Scientist: The target is bacterial ribonuclease 3, with this sequence: MIKKLGYKFKNPGLLKTALTHSSFANETSVESNERLEFLGDAILGCVVARFLYDHYPQASEGILSKMRSALVSRTNFARFARELGIDKEILLGKGEELTGGRERESNLTGAFEAVIGAVYLEAGYRKAFQITSRLIKSCLEKREIFMDYKTTLQELVQKKSGSTPRYKVVLEEGPPHSKYFHVEVKVARRVLGKGSGRSKKEAEQAAAKKGLENLETSGQAESSR

The starting design is a 63-residue minibinder: SEEEENEEEIEELEEIREAAYEIMMRLANADEDDEDAEENAQKFVLLMLLAYKIDERIAKLEQ

Predicted complex (target, then binder):
């Protein structure tokens, strides 16, 4: 049972096959997930392409192609597998387990593809699309704290209007050994975002993140309503 | 008027989206051996999210 998949298999044997790495299949003389992986690879290509087609109607084919490459990468599918808990459920042979196979991206990607292939066989294209779309949206919205919001904001603003964001510490607070900084980022004399943190660098990144979010909701020329 | 303000906001959002797509194309064509390859991939994903949110906002303004 995969807790976060959002689909309960009618045939648990099909799910078990999807989770059966070839190393385990070889030791136990059962069918491996390789045929399901083959099917799932094709289905995922279609599902991801359809998602991008629907949600980026203004993107050129060249941009859509690059977006697809980012989403169907081995690393990204391994991340989806971990999010679903497939890494904990995949069946590995003894040697594969001892050599770190449970963390190996190729094994996780293959199992993810096989699980989607199995969903497709039992519940059809629409269910496979729903599951994959949810994972894509979650992935896009989950941003790492280390993401470089400042550089991204700078490139976007410079491309749009030739301006450069300027950061200013507007308030420091807290005791001497636990200072807290409040920063504003301005573009063309307009405050685009505000952020705070325990260091100037952290506060600037928070301000840049807010600035990017404000661009999403109010456009570059207006600060707020 | 509110309708005129919405149309101006939509035009500005569309310009931001266009800039985002131009940056995404540059990042996608960058050399894979670039020291900034991981940073470029993260920027690309951030811009994908930005463009997605812009389209949601535009759809709301057009209702």
């Amino acid at each position: 049972m995969i807790k976060k998949l959002g689909y309960k298999f009618k045939n648990p044997g099909l799910l078990k096959t999807a989770l059966t790495h070839s190393s385990f299949a070889n030791e136990t003389s059962v069918e491996s997930n390789e045929r399901l992986e083959f099917l799932g690879d094709a289905i995922l290509g279609c599902v991801v392409a359809r998602f991008l087609y629907d949600h980026y109607p203004q993107a050129s084919e060249g941009i859509l192609s690059k977006m697809r490459s980012a989403l169907v990468s081995r690393t990204n599918f391994a991340r989806f597998a971990r999010e679903l808990g497939i890494d904990k459920e995949i069946l590995l042979g003894k040697g594969e387990e001892l050599t770190g196979g449970r963390e190996r991206e190729s094994n996780l990607t293959g199992a993810f593809e096989a699980v989607i292939g199995a969903v497709y066989l039992e519940a059809g294209y629409r269910k496979a699309f729903q599951i994959t779309s949810r994972l894509i949206k979650s992935c896009l919205e989950k941003r790492e704290i280390f993401m470089d919001y400042k550089t991204t904001l700078q490139e976007l603003v410079q491309k749009k209007s030739g301006s450069t964001p300027r950061y200013k510490v507007v308030l420091e607070e807290g005791p001497p050994h636990s200072k807290y900084f409040h920063v504003e980022v301005k573009v063309a004399r307009r405050v685009l975002g505000k952020g705070s943190g325990r260091s100037k660098k952290e506060a600037e990144q928070a301000a840049a993140k807010k600035g990017l979010e404000n661009l999403e909701t109010s456009g570059q020329a207006e600060s707020s309503r | 008027s509110e309708e005129e303000e919405n149309e101006e906001e939509i035009e500005e959002l569309e310009e931001i989206r266009e800039a985002a797509y131009e940056i995404m194309m540059r990042l996608a064509n960058a050399d894979e051996d670039d020291e900034d390859a991981e940073e470029n991939a993260q920027k690309f994903v951030l811009l994908m999210l930005l463009a997605y949110k812009i389209d949601e906002r535009i759809a709301k303004l057009e209702q």

Where does it sit?

Colleague: Its two helices cover a largely helical site, where target residues Y56, I63, M67 and L156 offer nonpolar surface alongside the charged K66, E155 and K159. All structures and binding effects here, however plausible, are computed rather than measured.

Scientist: Binder A20, in helix 1, grazes target L156, and L50, in helix 2, rests against target E216. Is binding lost with A20E and L50A?

Colleague: Yes, predicted binding declines. No reliable pose emerges, so contacts cannot explain why.

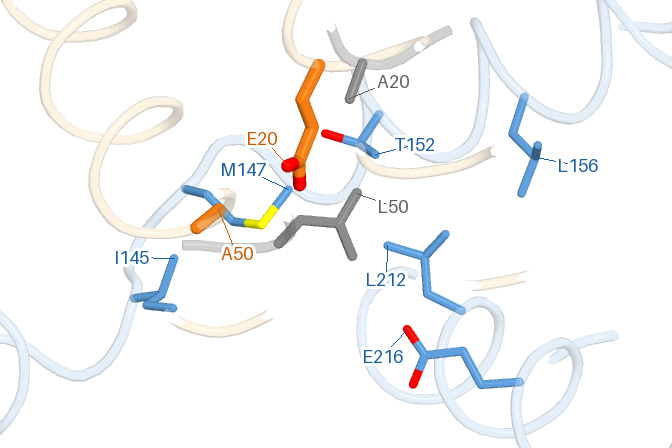
Binder replacements L50A and A20E, with old side chains gray, new ones orange, and target residues including L156 and E216 blue. The close-ups each come from a single predicted structure, whose polar contacts are dashed; the discussion ignores those that don't recur across predictions.

Scientist: Binder E9 touches target S218, while K43 touches target T151 and forms a salt bridge with E155. Are E9Q and K43Q likely to be harmful?

Colleague: No, likely neutral. Q9 hardly reaches S218, but Q43 meets target T152 and hydrogen-bonds to E155, perhaps compensating for the bridge. The starting design stays.

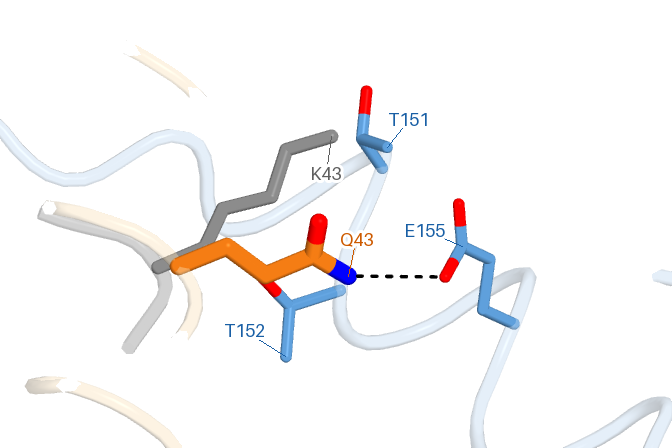
K43Q beside target T151, T152 and E155.

Scientist: M25, in helix 1, lies against target G62 and I63. Is M25Q harmful or helpful?

Colleague: Helpful, by prediction, and this becomes the working design. Q25 keeps I63 and hydrogen-bonds to target S60, so an amide seems to suit this partly polar spot.

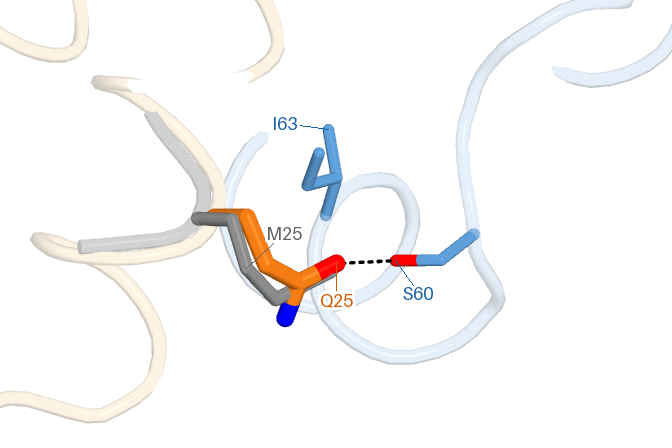
M25Q near target S60 and I63, with the old binder overlaid on the new pose.

Scientist: D55, in helix 2, only brushes target H55 and Q58. Is binding enhanced by D55N?

Colleague: Yes, predicted binding is enhanced, and the replacement is kept. N55 hydrogen-bonds to the backbone of target H55 and touches P57, possibly because an amide can donate hydrogen bonds where a carboxylate cannot.

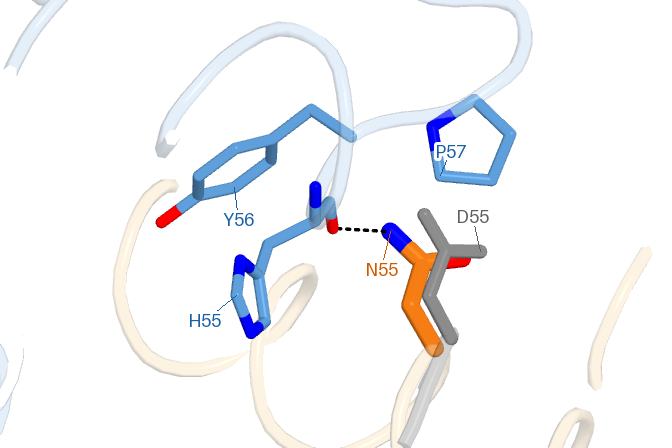
D55N near target H55, Y56 and P57, with the old binder overlaid.

Scientist: Binder Y21 touches target Q58, A59 and I63 and hydrogen-bonds to the P57 backbone; binder A51 meets target Y56. Would Y21L with A51V strengthen the grip?

Colleague: Yes, it strengthens modelled binding, and both carry forward. L21 retains Q58 and A59, while V51 may cover Y56 more fully, though neither can be credited alone.

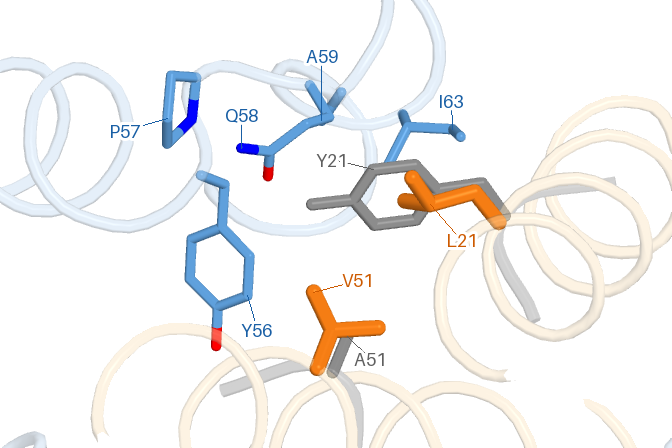
Y21L and A51V with target Y56, Q58, A59 and I63.

Scientist: Binder E9 touches target S218, and A28 sits against target K66. Is binding lost with E9Q and A28W?

Colleague: Yes, predicted binding declines sharply. Q9 moves to target Q220; W28 touches target G62 and K66 and hydrogen-bonds to the G62 backbone. Since E9Q appears in a neutral pair, tryptophan's bulk is the likelier cause, but it isn't isolated.

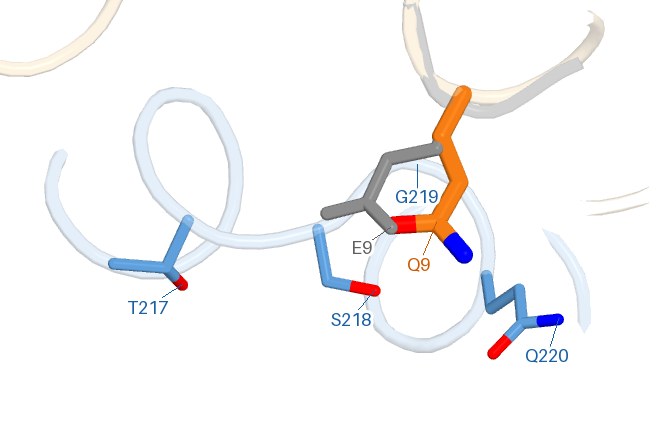
E9Q beside target S218 and Q220.

Scientist: Q42, in helix 2, skims target F146 and M147. Is Q42L likely to be harmful?

Colleague: Yes, likely harmful. L42 reaches target A70, I145 and F146, but helix 1 loses contacts with target Q58 and A59. The local gain may cost fit elsewhere.

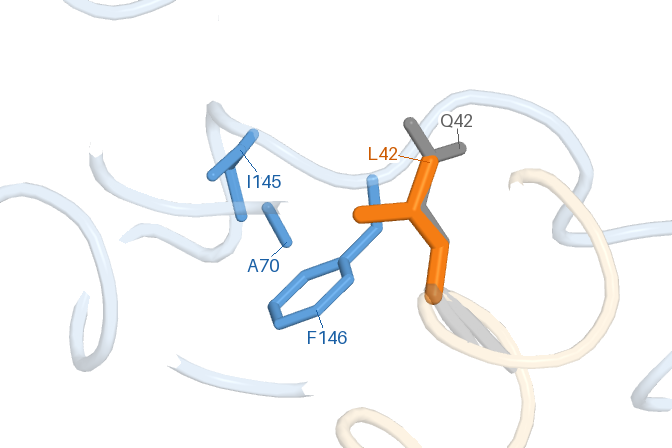
Q42L near target A70, I145 and F146, with the old binder overlaid.

Scientist: Binder L47 leans on target T152. Is L47V harmful or helpful?

Colleague: Harmful, the prediction says. Valine scarcely reaches T152, suggesting that leucine's extra length matters.

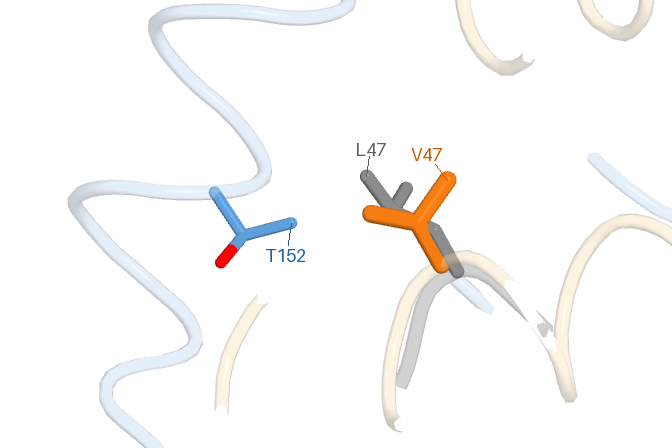
L47V beside target T152.

Scientist: Binder E22 forms a salt bridge with target K159. Is binding enhanced by E22Q?

Colleague: No, computed binding is essentially unaltered, so E22 stays. Q22 still lies against K159, suggesting that the charge pair adds little.

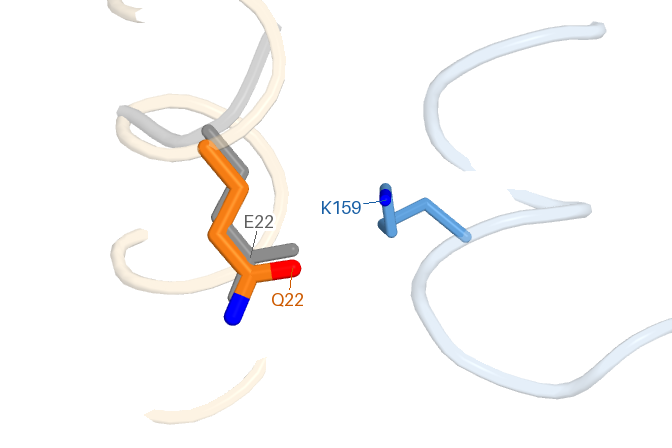
E22Q beside target K159.

Scientist: Binder L21 touches target Q58 and A59; K43 meets target T152 and pairs with E155. Would L21Y with K43Q strengthen the grip?

Colleague: No, predicted binding stays roughly where it is, and neither is kept. Y21 regains target I63 and Q43 hydrogen-bonds to E155, while binder Q25 loses its bond to target S60. Gains and losses may cancel.

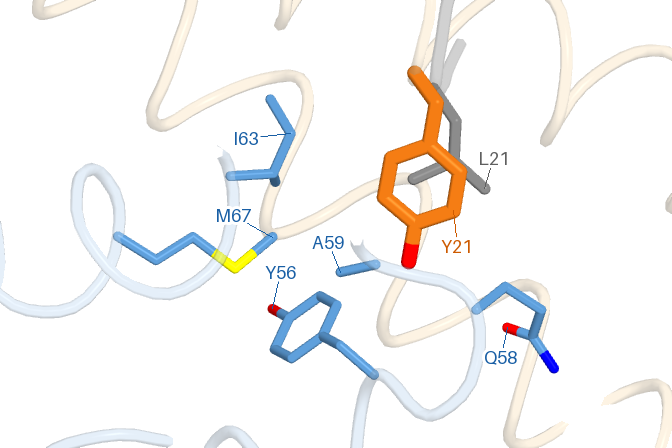
L21Y with target Q58, A59 and I63.

Scientist: F44, in helix 2, lies against target K66 and M67. Is binding lost with F44S?

Colleague: Yes, predicted binding falls steeply. Serine holds no lasting target contact, probably being too small and polar to replace a ring against methionine and lysine's hydrocarbon stem.

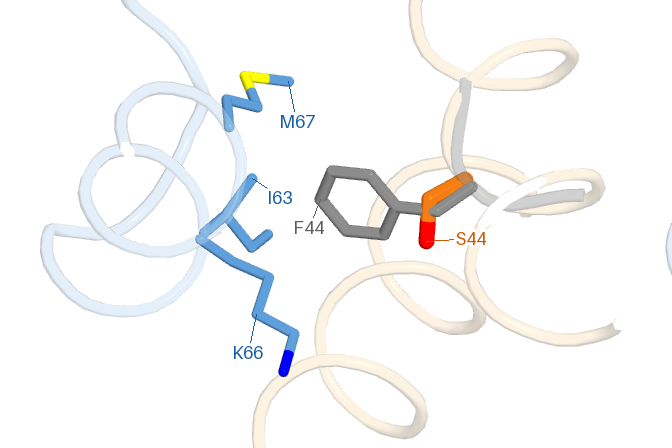
F44S with target I63, K66 and M67.

Scientist: Binder V51 touches target Y56. Is V51K likely to be harmful?

Colleague: Yes, likely harmful. K51 finds no stable partner, the binder shifts, and contacts with target Q58 and A59 are lost. A long, charged side chain seems ill suited beside this ring.

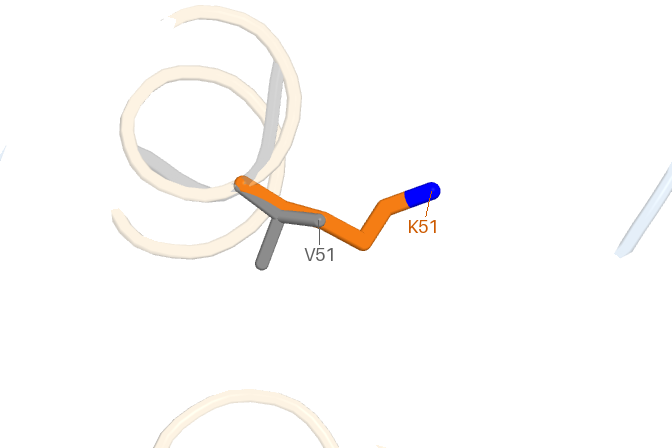
V51K with the old binder overlaid and no target residue close enough to draw.

Scientist: Back at binder F44, against target K66 and M67, is F44A harmful or helpful?

Colleague: Very harmful, by prediction. Alanine also loses steady contact, so being nonpolar apparently isn't enough without size.

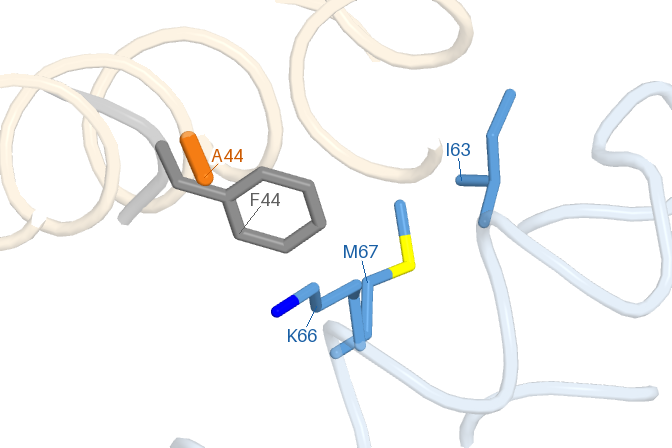
F44A with target I63, K66 and M67.

Scientist: Binder L21 touches target Q58 and A59. M48 nestles among target M67, L71 and L140, with a backbone hydrogen bond to Y56. Is binding enhanced by L21G with M48T?

Colleague: No, predicted binding is diminished. G21 loses its partners and T48 keeps only M67. Both remove nonpolar surface, so either could be responsible.

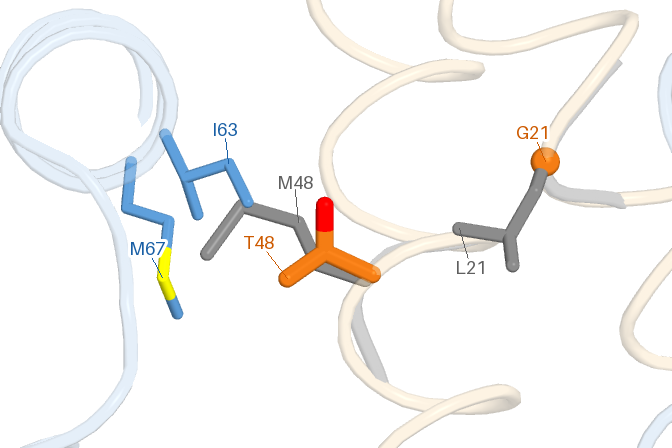
M48T and L21G near target I63 and M67, with the old binder overlaid.

Scientist: Binder L46 sits among target M147, Y149, T152 and L212, while N55 hydrogen-bonds to target H55 and Q58. Would L46Y with N55K strengthen the grip?

Colleague: No, it weakens the modelled grip. Y46 trades T152 for target R143, and K55 has no steady partner. The lost hydrogen bonds, the larger ring or both may be responsible.

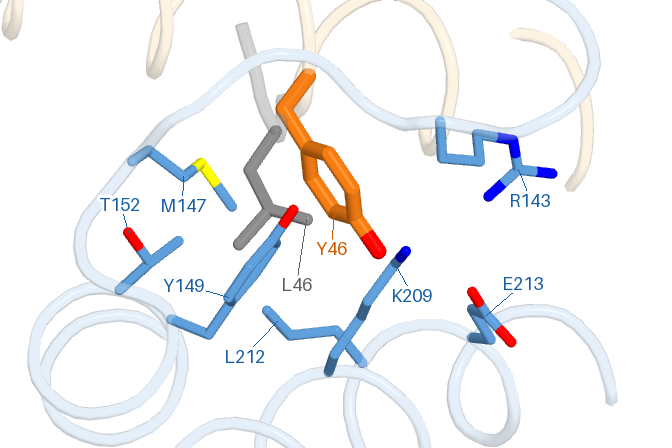
L46Y with target R143, M147, Y149 and L212.

Scientist: Binder R17 touches target Q58, and L46 occupies that same cluster. Is binding lost with R17P and L46V?

Colleague: Yes, predicted binding declines. P17 only grazes Q58, and V46 hardly reaches target T152 and L212. Proline may disturb helix 1 and valine may underfill the cluster; their effects aren't separated.

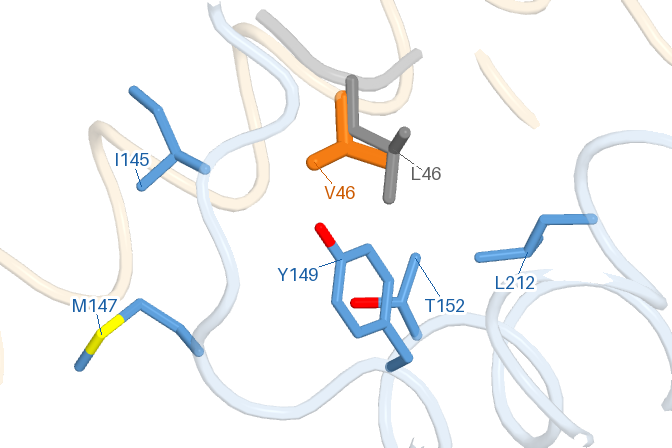
L46V with target M147, Y149, T152 and L212.

Scientist: Binder F44 still rests on target K66 and M67. Is F44E likely to be harmful?

Colleague: Yes, likely very harmful. E44 touches target I63 and forms a salt bridge with K66, but loses M67. A charge pair apparently cannot replace the ring's nonpolar contact.

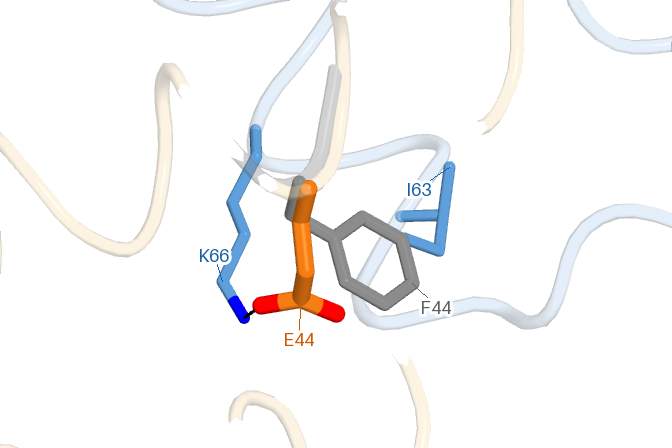
F44E near target I63 and K66, with the old binder overlaid.

Scientist: In helix 2, E39 lies near the similarly negative target D148, and L49 touches target L140 and E141. Is E39Q with L49K harmful or helpful?

Colleague: Helpful, by prediction, and both are kept. Q39 hydrogen-bonds to D148. K49 retains L140, hydrogen-bonds to the target's K142 backbone and forms a salt bridge with its E144. Relieved repulsion and new polar bonds may both contribute.

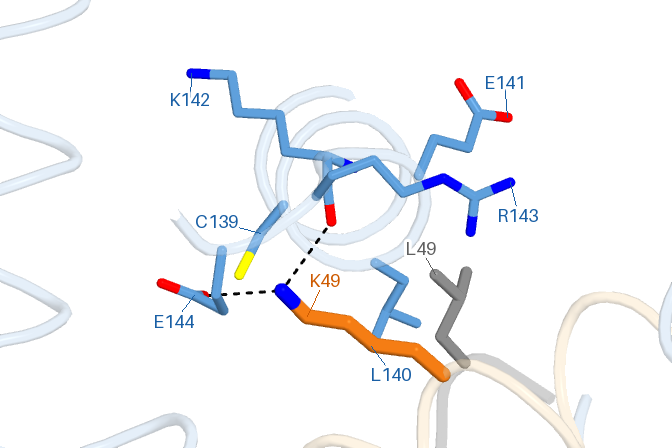
L49K with target L140, K142 and E144.

Scientist: Which design comes out best overall?

Colleague: The working design now carries Y21L, M25Q, E39Q, L49K, A51V and D55N. It is predicted to bind far better than the start, with a confidently modelled interface: SEEEENEEEIEELEEIREAALEIMQRLANADEDDEDAEQNAQKFVLLMKLVYKINERIAKLEQ

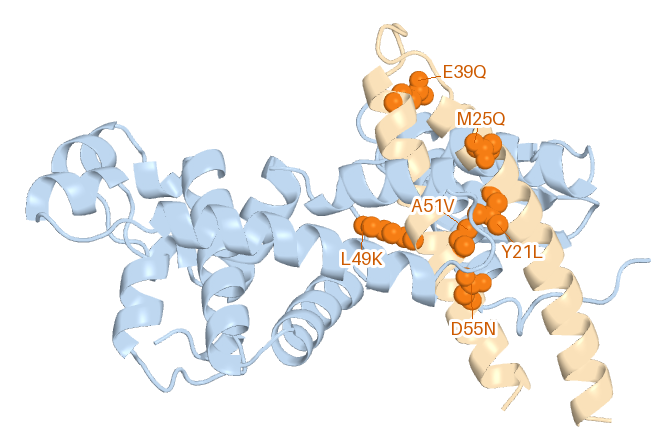
The final complex, with the target pale blue, the binder pale orange and side chains that differ from the start as orange spheres.

Scientist: What does this target want from a binder?

Colleague: The predictions favor a nonpolar core on helix 2. The clearest needs are a large hydrophobic residue like F44 against target K66 and M67, leucine's reach at binder position 47, and a compact, uncharged residue at 51. Binder L46 and M48 also look important, though that rests on paired replacements.

Around the core, they favor matched polar groups: amides at binder positions 25 and 55, facing target S60 and H55, and binder Q39 together with K49, facing target D148 and E144. Charge at binder positions 22 and 43 seems dispensable. They disfavor shrinking the core, putting glutamate at 44 or lysine at 51, leucine at 42, and probably bulk at 28. A new contact appears to help only when the rest of the interface keeps its fit.